# Mutating a minibinder against dihydroneopterin aldolase

The target was dihydroneopterin aldolase from Verrucomicrobiales.

Target sequence: MKADEIEIRRLEVETHIGVPDEERAVAQRLWVSVWMRPGQGFRGLQDKVENTVDYYGVSLGIVALAVARPRNLIETLATDVAEFLLSTYPLESVDVKVEKKILPNADFVAVKISRCGGRYSAR

Starting binder: DEEEEEKEKRKLYLKFKKDFLKYYGGDGDKKEIEEILKIMEELNLEDLKLIVLIYDFFVDKGYDFEAIAWMLKSAKTKIEKYKKKVRFR

Computed backbone of the complex, before any changes:
Amino acid sequence: MKADEIEIRRLEVETHIGVPDEERAVAQRLWVSVWMRPGQGFRGLQDKVENTVDYYGVSLGIVALAVARPRNLIETLATDVAEFLLSTYPLESVDVKVEKKILPNADFVAVKISRCGGRYSAR
Amino acid sequence: DEEEEEKEKRKLYLKFKKDFLKYYGGDGDKKEIEEILKIMEELNLEDLKLIVLIYDFFVDKGYDFEAIAWMLKSAKTKIEKYKKKVRFR
């Protein structure tokens, strides 16, 4: 049986990214998709928003995380997004896809990662 | 409810301020530190909660003051741009 998930598809973000210094100096648009699987799925929600993942807050967090620092690799951004989500929300697992338009003859280059849960919110 | 919300915001801000100064108070110049604190103090509760969550994640990852300062100074503006594109209440 397939796990219940919440999908945000192709959330547009701006970030400074790329290995060449010249590329990274200029903000670029990327697209971030996430598939989030809550540890309890959608069972027991009792029609209450506090019992599910707030995807509005997720989208704001991803936007903020993307603009917060430059990165060389889209793999790094994808990893940061996955770790942020797993440390902030009660997720069993998450997939993250980051799309970058860099090749003139392709729609995009993308990375996709999967990460399994654990809480990262200790401080 | 408004009074309770302002109490919650004040507590969260003071906790952030104490933590931020502990980790980064000696790393930036005084003007930049004061600018960041003013920005954070002026946030509403919803934005403060979100930015503190991202701040905590960056601290846990060991980001230096330059990265933290840039994020804190710019996140409000960029989040507000996103909110204008998406209508929520």

Nothing was measured at the bench: all structures and effects on binding are computed predictions.

## Ile54→Phe, Tyr63→Asn, Phe88→Leu

Ile54, on the binder's third helix, lay against target Gly61, Ala64 and Phe84. Tyr63, in the following loop, hydrogen-bonded to target Arg69, while Phe88 on helix 4 had no lasting contact.

The variant ranked worse than the start and could not be placed reliably on the target. Crowding at position 54 or loss of the tyrosine ring may have been responsible.

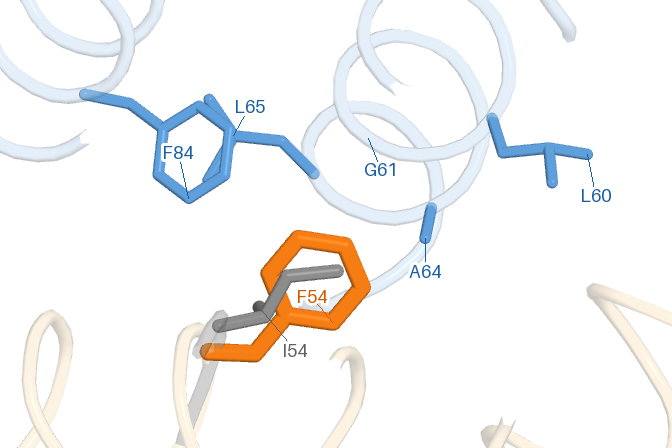
Ile54→Phe near target Gly61, Ala64 and Phe84, with the old side chain gray, the new one orange and target residues blue. Here and below, any dashes link polar atoms that lie close in one sampled model; the text counts only contacts that most of the models share.

## Tyr23→Lys, Leu50→Asn, Ala67→Glu

Leu50 on helix 3 rested on target Leu60. Tyr23 on helix 1 only grazed target Arg123, as Ala67 on helix 4 did target Ala68.

Predicted binding improved, and this became the working design. Asn50 hydrogen-bonded to target Asp54 and sat against Gly57, Glu67 formed a salt bridge with target Arg69, and Lys23 had no steady partner. Binder Asp47 also gained a hydrogen bond to target Tyr56. The new polar pairings probably helped, though their contributions could not be separated.

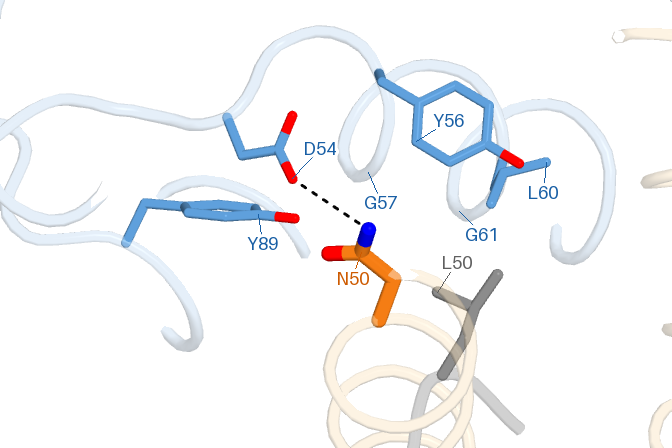
Leu50→Asn beside target Asp54, Gly57 and Leu60.

## Phe58→Tyr, Lys61→Val, Lys83→Arg, Arg89→Glu

On helix 3, Phe58 covered target Ala64, Leu65 and Ala68, and Lys61 paired with target Glu83. Near the binder's end, Lys83 brushed target Tyr56, and Arg89 brushed target Val49 and Tyr55.

This set ranked far worse, with no dependable binding geometry. A hydroxyl pushed into a nonpolar patch would be costly, and valine could not keep the salt bridge.

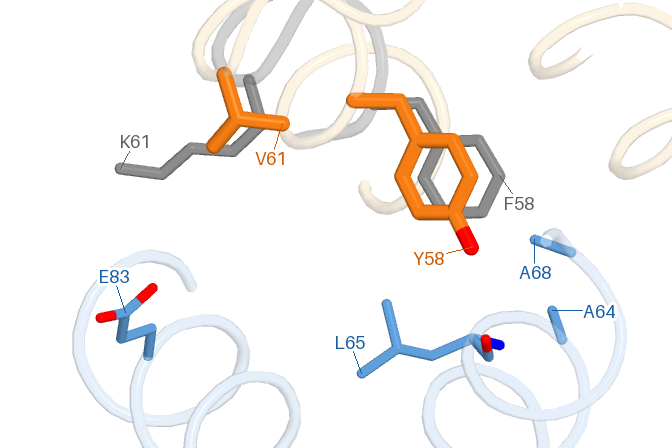
Phe58→Tyr and Lys61→Val with target Ala64, Leu65, Ala68 and Glu83.

## Glu46→Leu, Lys61→Thr, Tyr63→Ile, Lys83→Glu

Glu46 on helix 3 sat near the like charge of target Asp54. Binder Lys61 bridged to target Glu83, Tyr63 lay on target Ala68 and Arg69, and Lys83 skimmed target Tyr56.

Predicted binding was greatly reduced, and the binder's placement became uncertain. Losing the salt bridge and the loop's aromatic ring may have outweighed any relief of repulsion.

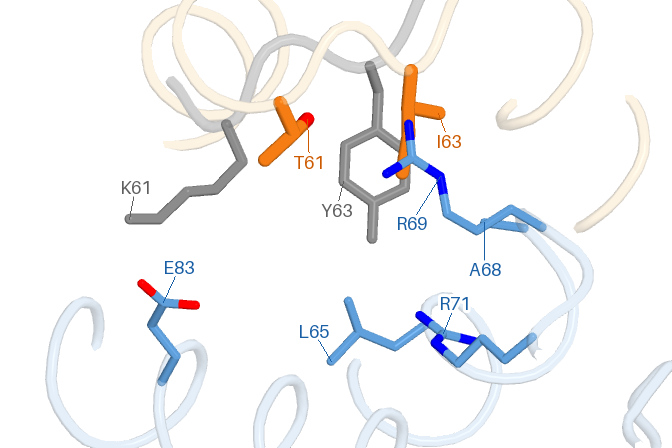
Tyr63→Ile and Lys61→Thr, overlaid on the earlier pose, near target Ala68, Arg69 and Glu83.

## Ile54→Phe, Tyr82→His, Phe88→Val

Binder Ile54 fitted against target Leu60, Gly61 and Phe84, while Tyr82 and Phe88 on helix 4 both met target Tyr56.

The combination was predicted to be harmful. Phe54 kept those neighbors and added target Gly57, and His82 retained target Tyr56, which Val88 lost. Binder Phe57 shifted from target Leu65 to Ser87. Both variants carrying Phe54 had now lost ground, suggesting that the ring was too bulky, although the contacts gave no clear cause.

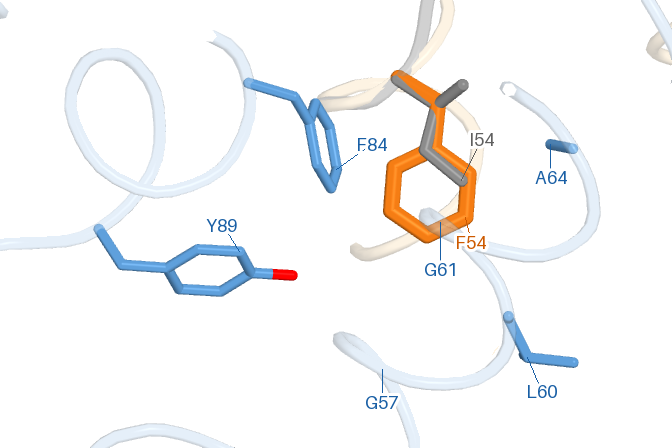
Ile54→Phe among target Gly57, Leu60, Gly61 and Phe84.

## Glu46→Asp, Lys83→Val, Phe88→Tyr

Binder Glu46 still faced target Asp54. Phe88 leaned on target Tyr56, which Lys83 scarcely reached.

Predicted binding was essentially unchanged, so the working design stayed. Val83 now met target Tyr56, but binder Tyr82 let go of it, and neither Asp46 nor Tyr88 held a contact. The gains and losses may simply have cancelled.

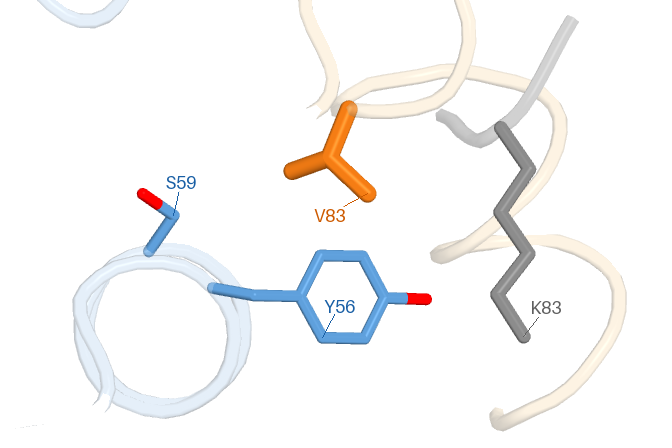
Lys83→Val near target Tyr56 and Ser59, with the old binder overlaid on the new pose.

## Leu53→Met, Phe57→Thr, Phe88→Tyr

On helix 3, Leu53 touched target Thr88, and Phe57 spanned target Leu65, Glu83 and Phe84. Binder Phe88 adjoined target Tyr56.

The variant ranked worse. Met53 added target Tyr89, and Tyr88 only grazed target Tyr56. Thr57 kept target Phe84 and hydrogen-bonded to Thr88, but gave up Leu65 and Glu83. That bond was probably poor compensation for a broad aromatic surface.

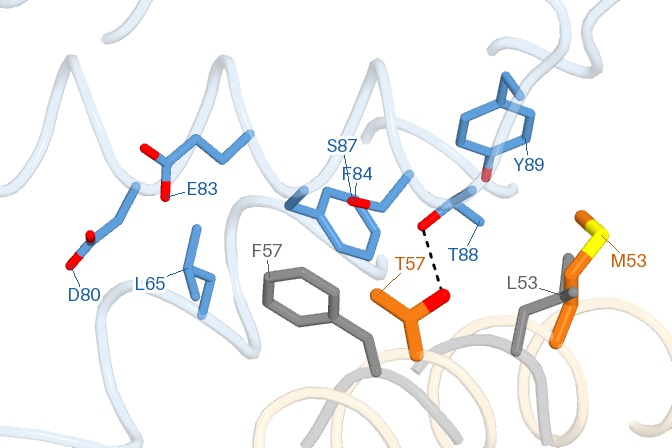
Phe57→Thr and Leu53→Met facing target Leu65, Phe84, Thr88 and Tyr89.

## Asn50→Leu, Tyr63→Phe, Lys83→Asp, Arg89→Gln

Binder Asn50 hydrogen-bonded to target Asp54, and Tyr63 covered target Ala68 and Arg69. Binder Lys83 and Arg89 made only glancing contacts.

Predicted binding fell sharply. Leu50 lay on target Gly57 and Leu60 with no bond to Asp54, and binder Asp47 lost its bond to target Tyr56. Phe63 preserved the ring's packing, while Asp83 and Gln89 were disengaged. The reversal fitted a preference for asparagine at position 50 without isolating it.

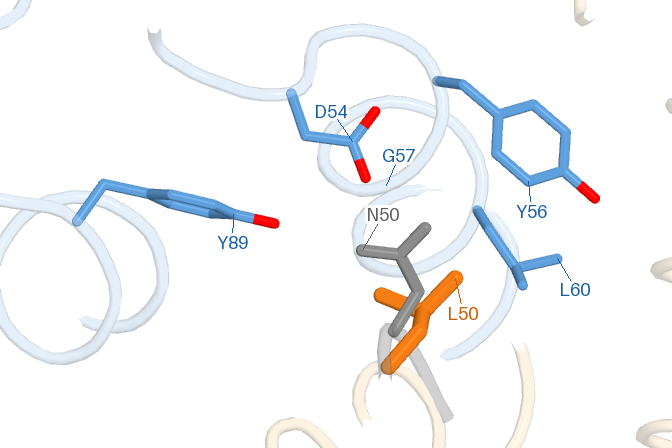
Asn50→Leu beside target Asp54, Tyr56, Gly57 and Leu60.

## Leu53→Phe, Tyr82→Arg, Phe88→Asp

Binder Leu53 sat on target Thr88, and the rings of Tyr82 and Phe88 sat on target Tyr56.

The result ranked far worse and yielded no trustworthy complex. Extra bulk at position 53, or two charges in place of aromatic packing, could have disrupted the fit.

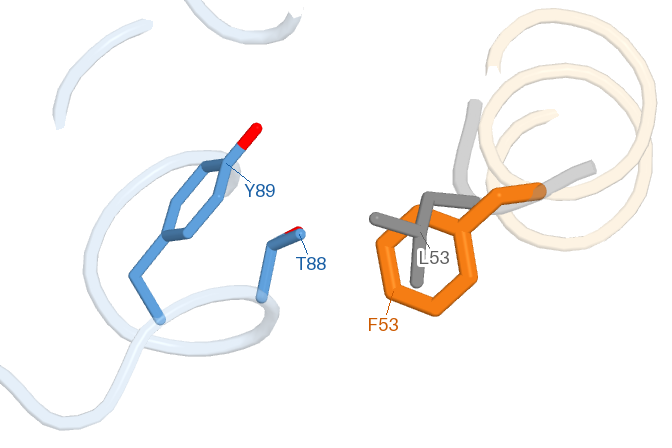
Leu53→Phe next to target Thr88 and Tyr89.

## Gly28→Asn, Glu46→His, Trp70→Lys, Tyr82→His

Gly28 lay in a binder loop without a target partner, and Glu46 remained close to target Asp54. On helix 4, Trp70 touched target Val67 and Tyr82 touched target Tyr56.

This variant ranked better, and all four mutations were carried forward. His46 hydrogen-bonded to target Asp54, Lys70 lay along target Val67 and Ala68, His82 kept target Tyr56, and Asn28 stayed unengaged. Turning a repulsion into a hydrogen bond seemed the likeliest benefit, since the earlier leucine and aspartate at position 46 had supplied no such bond.

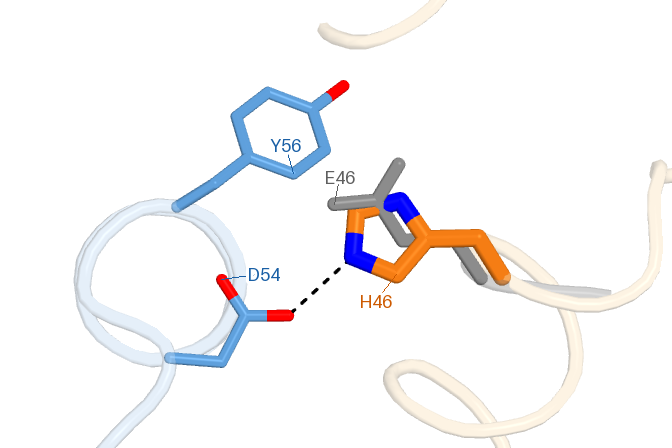
Glu46→His with target Asp54 and Tyr56.

## Lys61→His, Tyr63→Asp, Glu67→Met, His82→Val

Binder Lys61 and Glu67 formed salt bridges with target Glu83 and Arg69, respectively. Tyr63 rested on target Arg69 and hydrogen-bonded to Arg71, while His82 met target Tyr56.

Together the mutations were predicted to be harmful. Asp63 took over the bridge to target Arg69, with Met67 alongside, but the bond to Arg71 disappeared. His61 hydrogen-bonded to target Glu83, and Val82 kept target Tyr56. Relocating the charge apparently did not make up for the tyrosine.

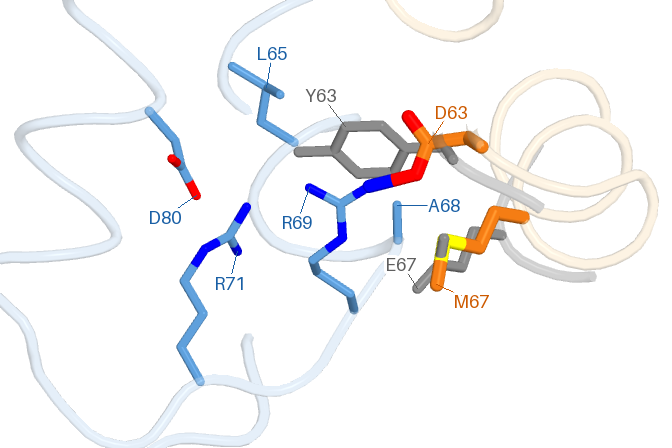
Tyr63→Asp and Glu67→Met around target Ala68, Arg69 and Arg71.

## Asp47→Gln, Phe58→Gln, Lys61→Glu

Along helix 3, Asp47 skimmed target Tyr56, Phe58 covered target Ala64, Leu65 and Ala68, and Lys61 paired with target Glu83.

Predicted binding was much reduced, and no convincing arrangement emerged. Plausibly, glutamine suited the nonpolar patch poorly and Glu61 repelled target Glu83.

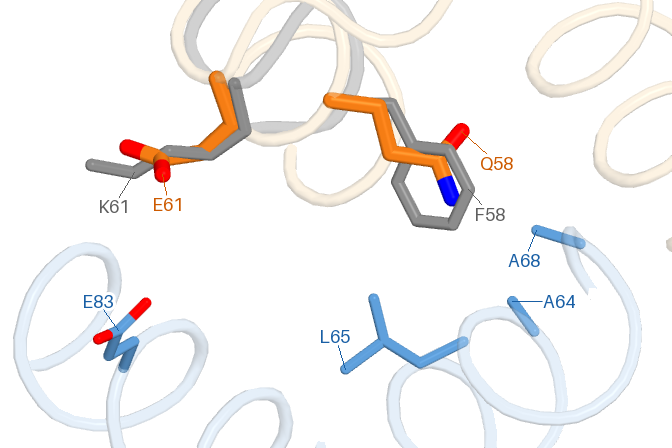
Phe58→Gln and Lys61→Glu opposite target Ala64, Leu65, Ala68 and Glu83.

## Phe57→Tyr, Tyr63→Asn, Ser74→Asp, Ile79→Leu

Binder Phe57 contacted target Glu83, Phe84 and Ser87, and Tyr63 engaged target Arg69 and Arg71. On helix 4, Ser74 met target Val67 and Ile79 met target Leu60.

The variant ranked worse. Tyr57 and Leu79 added target Leu65 and Tyr56, respectively, but Asn63 lost contact, Asp74 hardly reached target Val67, and binder Glu67 lost its packing. The damage therefore seemed to center on the loop and the adjoining part of helix 4.

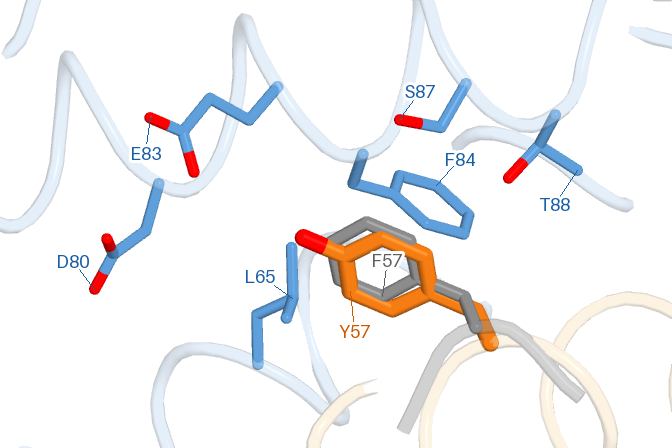
Phe57→Tyr among target Leu65, Glu83, Phe84 and Ser87.

## Ile54→Val, Tyr63→Phe, Lys70→Phe

Binder Ile54 lay against target Leu60, Gly61 and Phe84, Tyr63 against target Arg69 and Arg71, and Lys70 against target Val67 and Ala68.

Predicted binding was reduced. Each new residue shed a target partner: Val54 lost Leu60, Phe63 lost the hydrogen bond to Arg71, and Phe70 lost Ala68. Even a missing methyl group or hydroxyl may have mattered here.

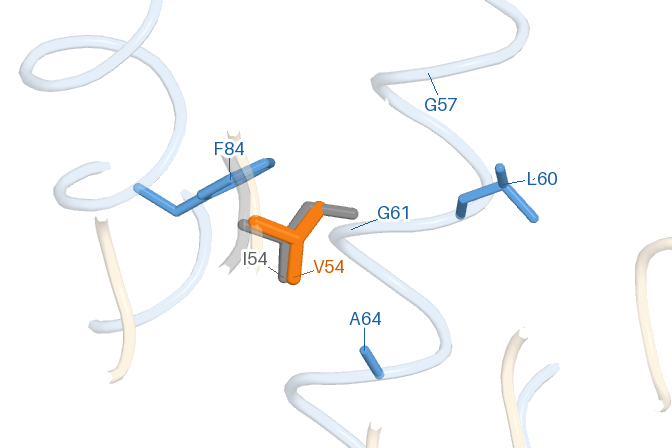
Ile54→Val near target Leu60, Gly61 and Phe84.

## Asp29→Ala, Gly62→Lys, Ala75→Val

In the binder's loops, Asp29 had no steady partner and Gly62 grazed target Arg69. Ala75 on helix 4 only just reached target Leu60.

The set was predicted to be helpful and became the working design. Val75 settled onto target Leu60, probably filling space that alanine had left, while Ala29 and Lys62 made no lasting contact. Binder Phe57 regained target Leu65. Binder Lys61 lost its bridge to target Glu83, suggesting that this pair was not indispensable.

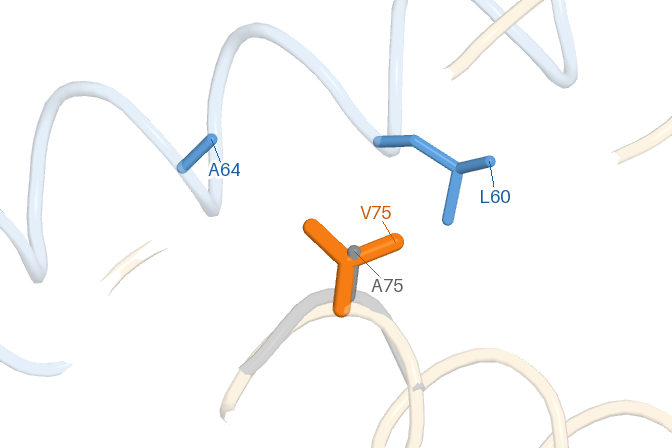
Ala75→Val beside target Leu60 and Ala64.

## Asp60→Ser, Thr77→Lys, Lys78→Leu, Phe88→Ser

Of these binder residues, only Lys78 on helix 4 now touched the target consistently, at Leu60 and Val63.

The variant ranked better and replaced the working design. Leu78 kept the same partners, and the other three positions stayed out of contact. Binder Val75 gained target Ala64, and Lys61 recovered its bridge to target Glu83. Leucine probably suited this greasy surface better than a charged side chain, though indirect effects of the other mutations remained possible.

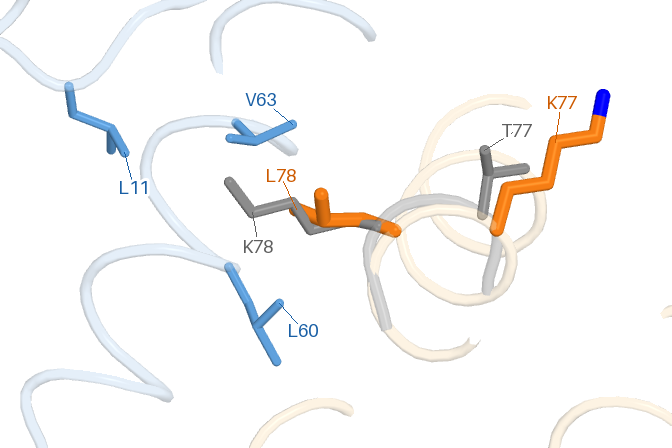
Lys78→Leu and Thr77→Lys with target Leu11, Leu60 and Val63.

## His46→Tyr, Phe57→Trp, Phe58→Tyr

Binder His46 hydrogen-bonded to target Asp54 and leaned on Tyr56. Phe57 covered target Leu65, Glu83, Phe84 and Ser87, and Phe58 covered target Ala64, Leu65 and Ala68.

Predicted binding dropped steeply, leaving no well-defined pose. Three larger side chains may have overfilled a close fit, and Tyr58 again risked burying a hydroxyl.

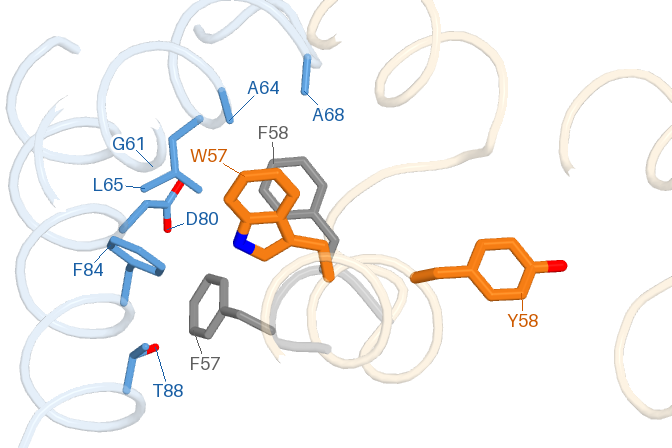
Phe57→Trp and Phe58→Tyr, overlaid on the earlier pose, near target Ala64, Leu65, Ala68 and Phe84.

## The resulting design and what the target wants

The best design was the variant that added Asp60→Ser, Thr77→Lys, Lys78→Leu and Phe88→Ser to the three sets kept before it. It ranked far better than the start, with a confidently predicted interface.

Final binder: DEEEEEKEKRKLYLKFKKDFLKKYGGDNAKKEIEEILKIMEELNLHDLKNIVLIYDFFVSKKYDFEEIAKMLKSVKKLIEKHKKKVRSR

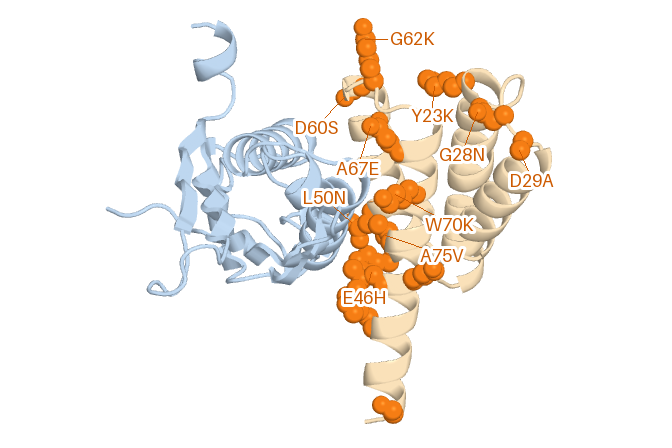
The final complex, with the target pale blue, the binder pale orange and side chains that differ from the start as orange spheres.

Because mutations always came in groups, preferences at single positions remained inferences. The predictions favored a closely fitted nonpolar center on helix 3: binder Leu53 on target Thr88, Ile54 on target Leu60, Gly61 and Phe84, and Phe57 and Phe58 around target Leu65. Helix 4 extended it with aliphatic Val75, Leu78 and Ile79 around target Leu60, while position 82 accommodated tyrosine or histidine against target Tyr56.

At the edges, they favored matched polar groups: hydrogen-bond donors at binder positions 46 and 50 for target Asp54, an acid at 67 for target Arg69, tyrosine at 63 for target Arg69 and Arg71 and, less certainly, lysine at 61 for target Glu83. They argued against resizing binder residues 53, 54 or 57, adding polarity at 58, removing the ring or hydroxyl at 63, and placing acids opposite target Asp54 or Glu83.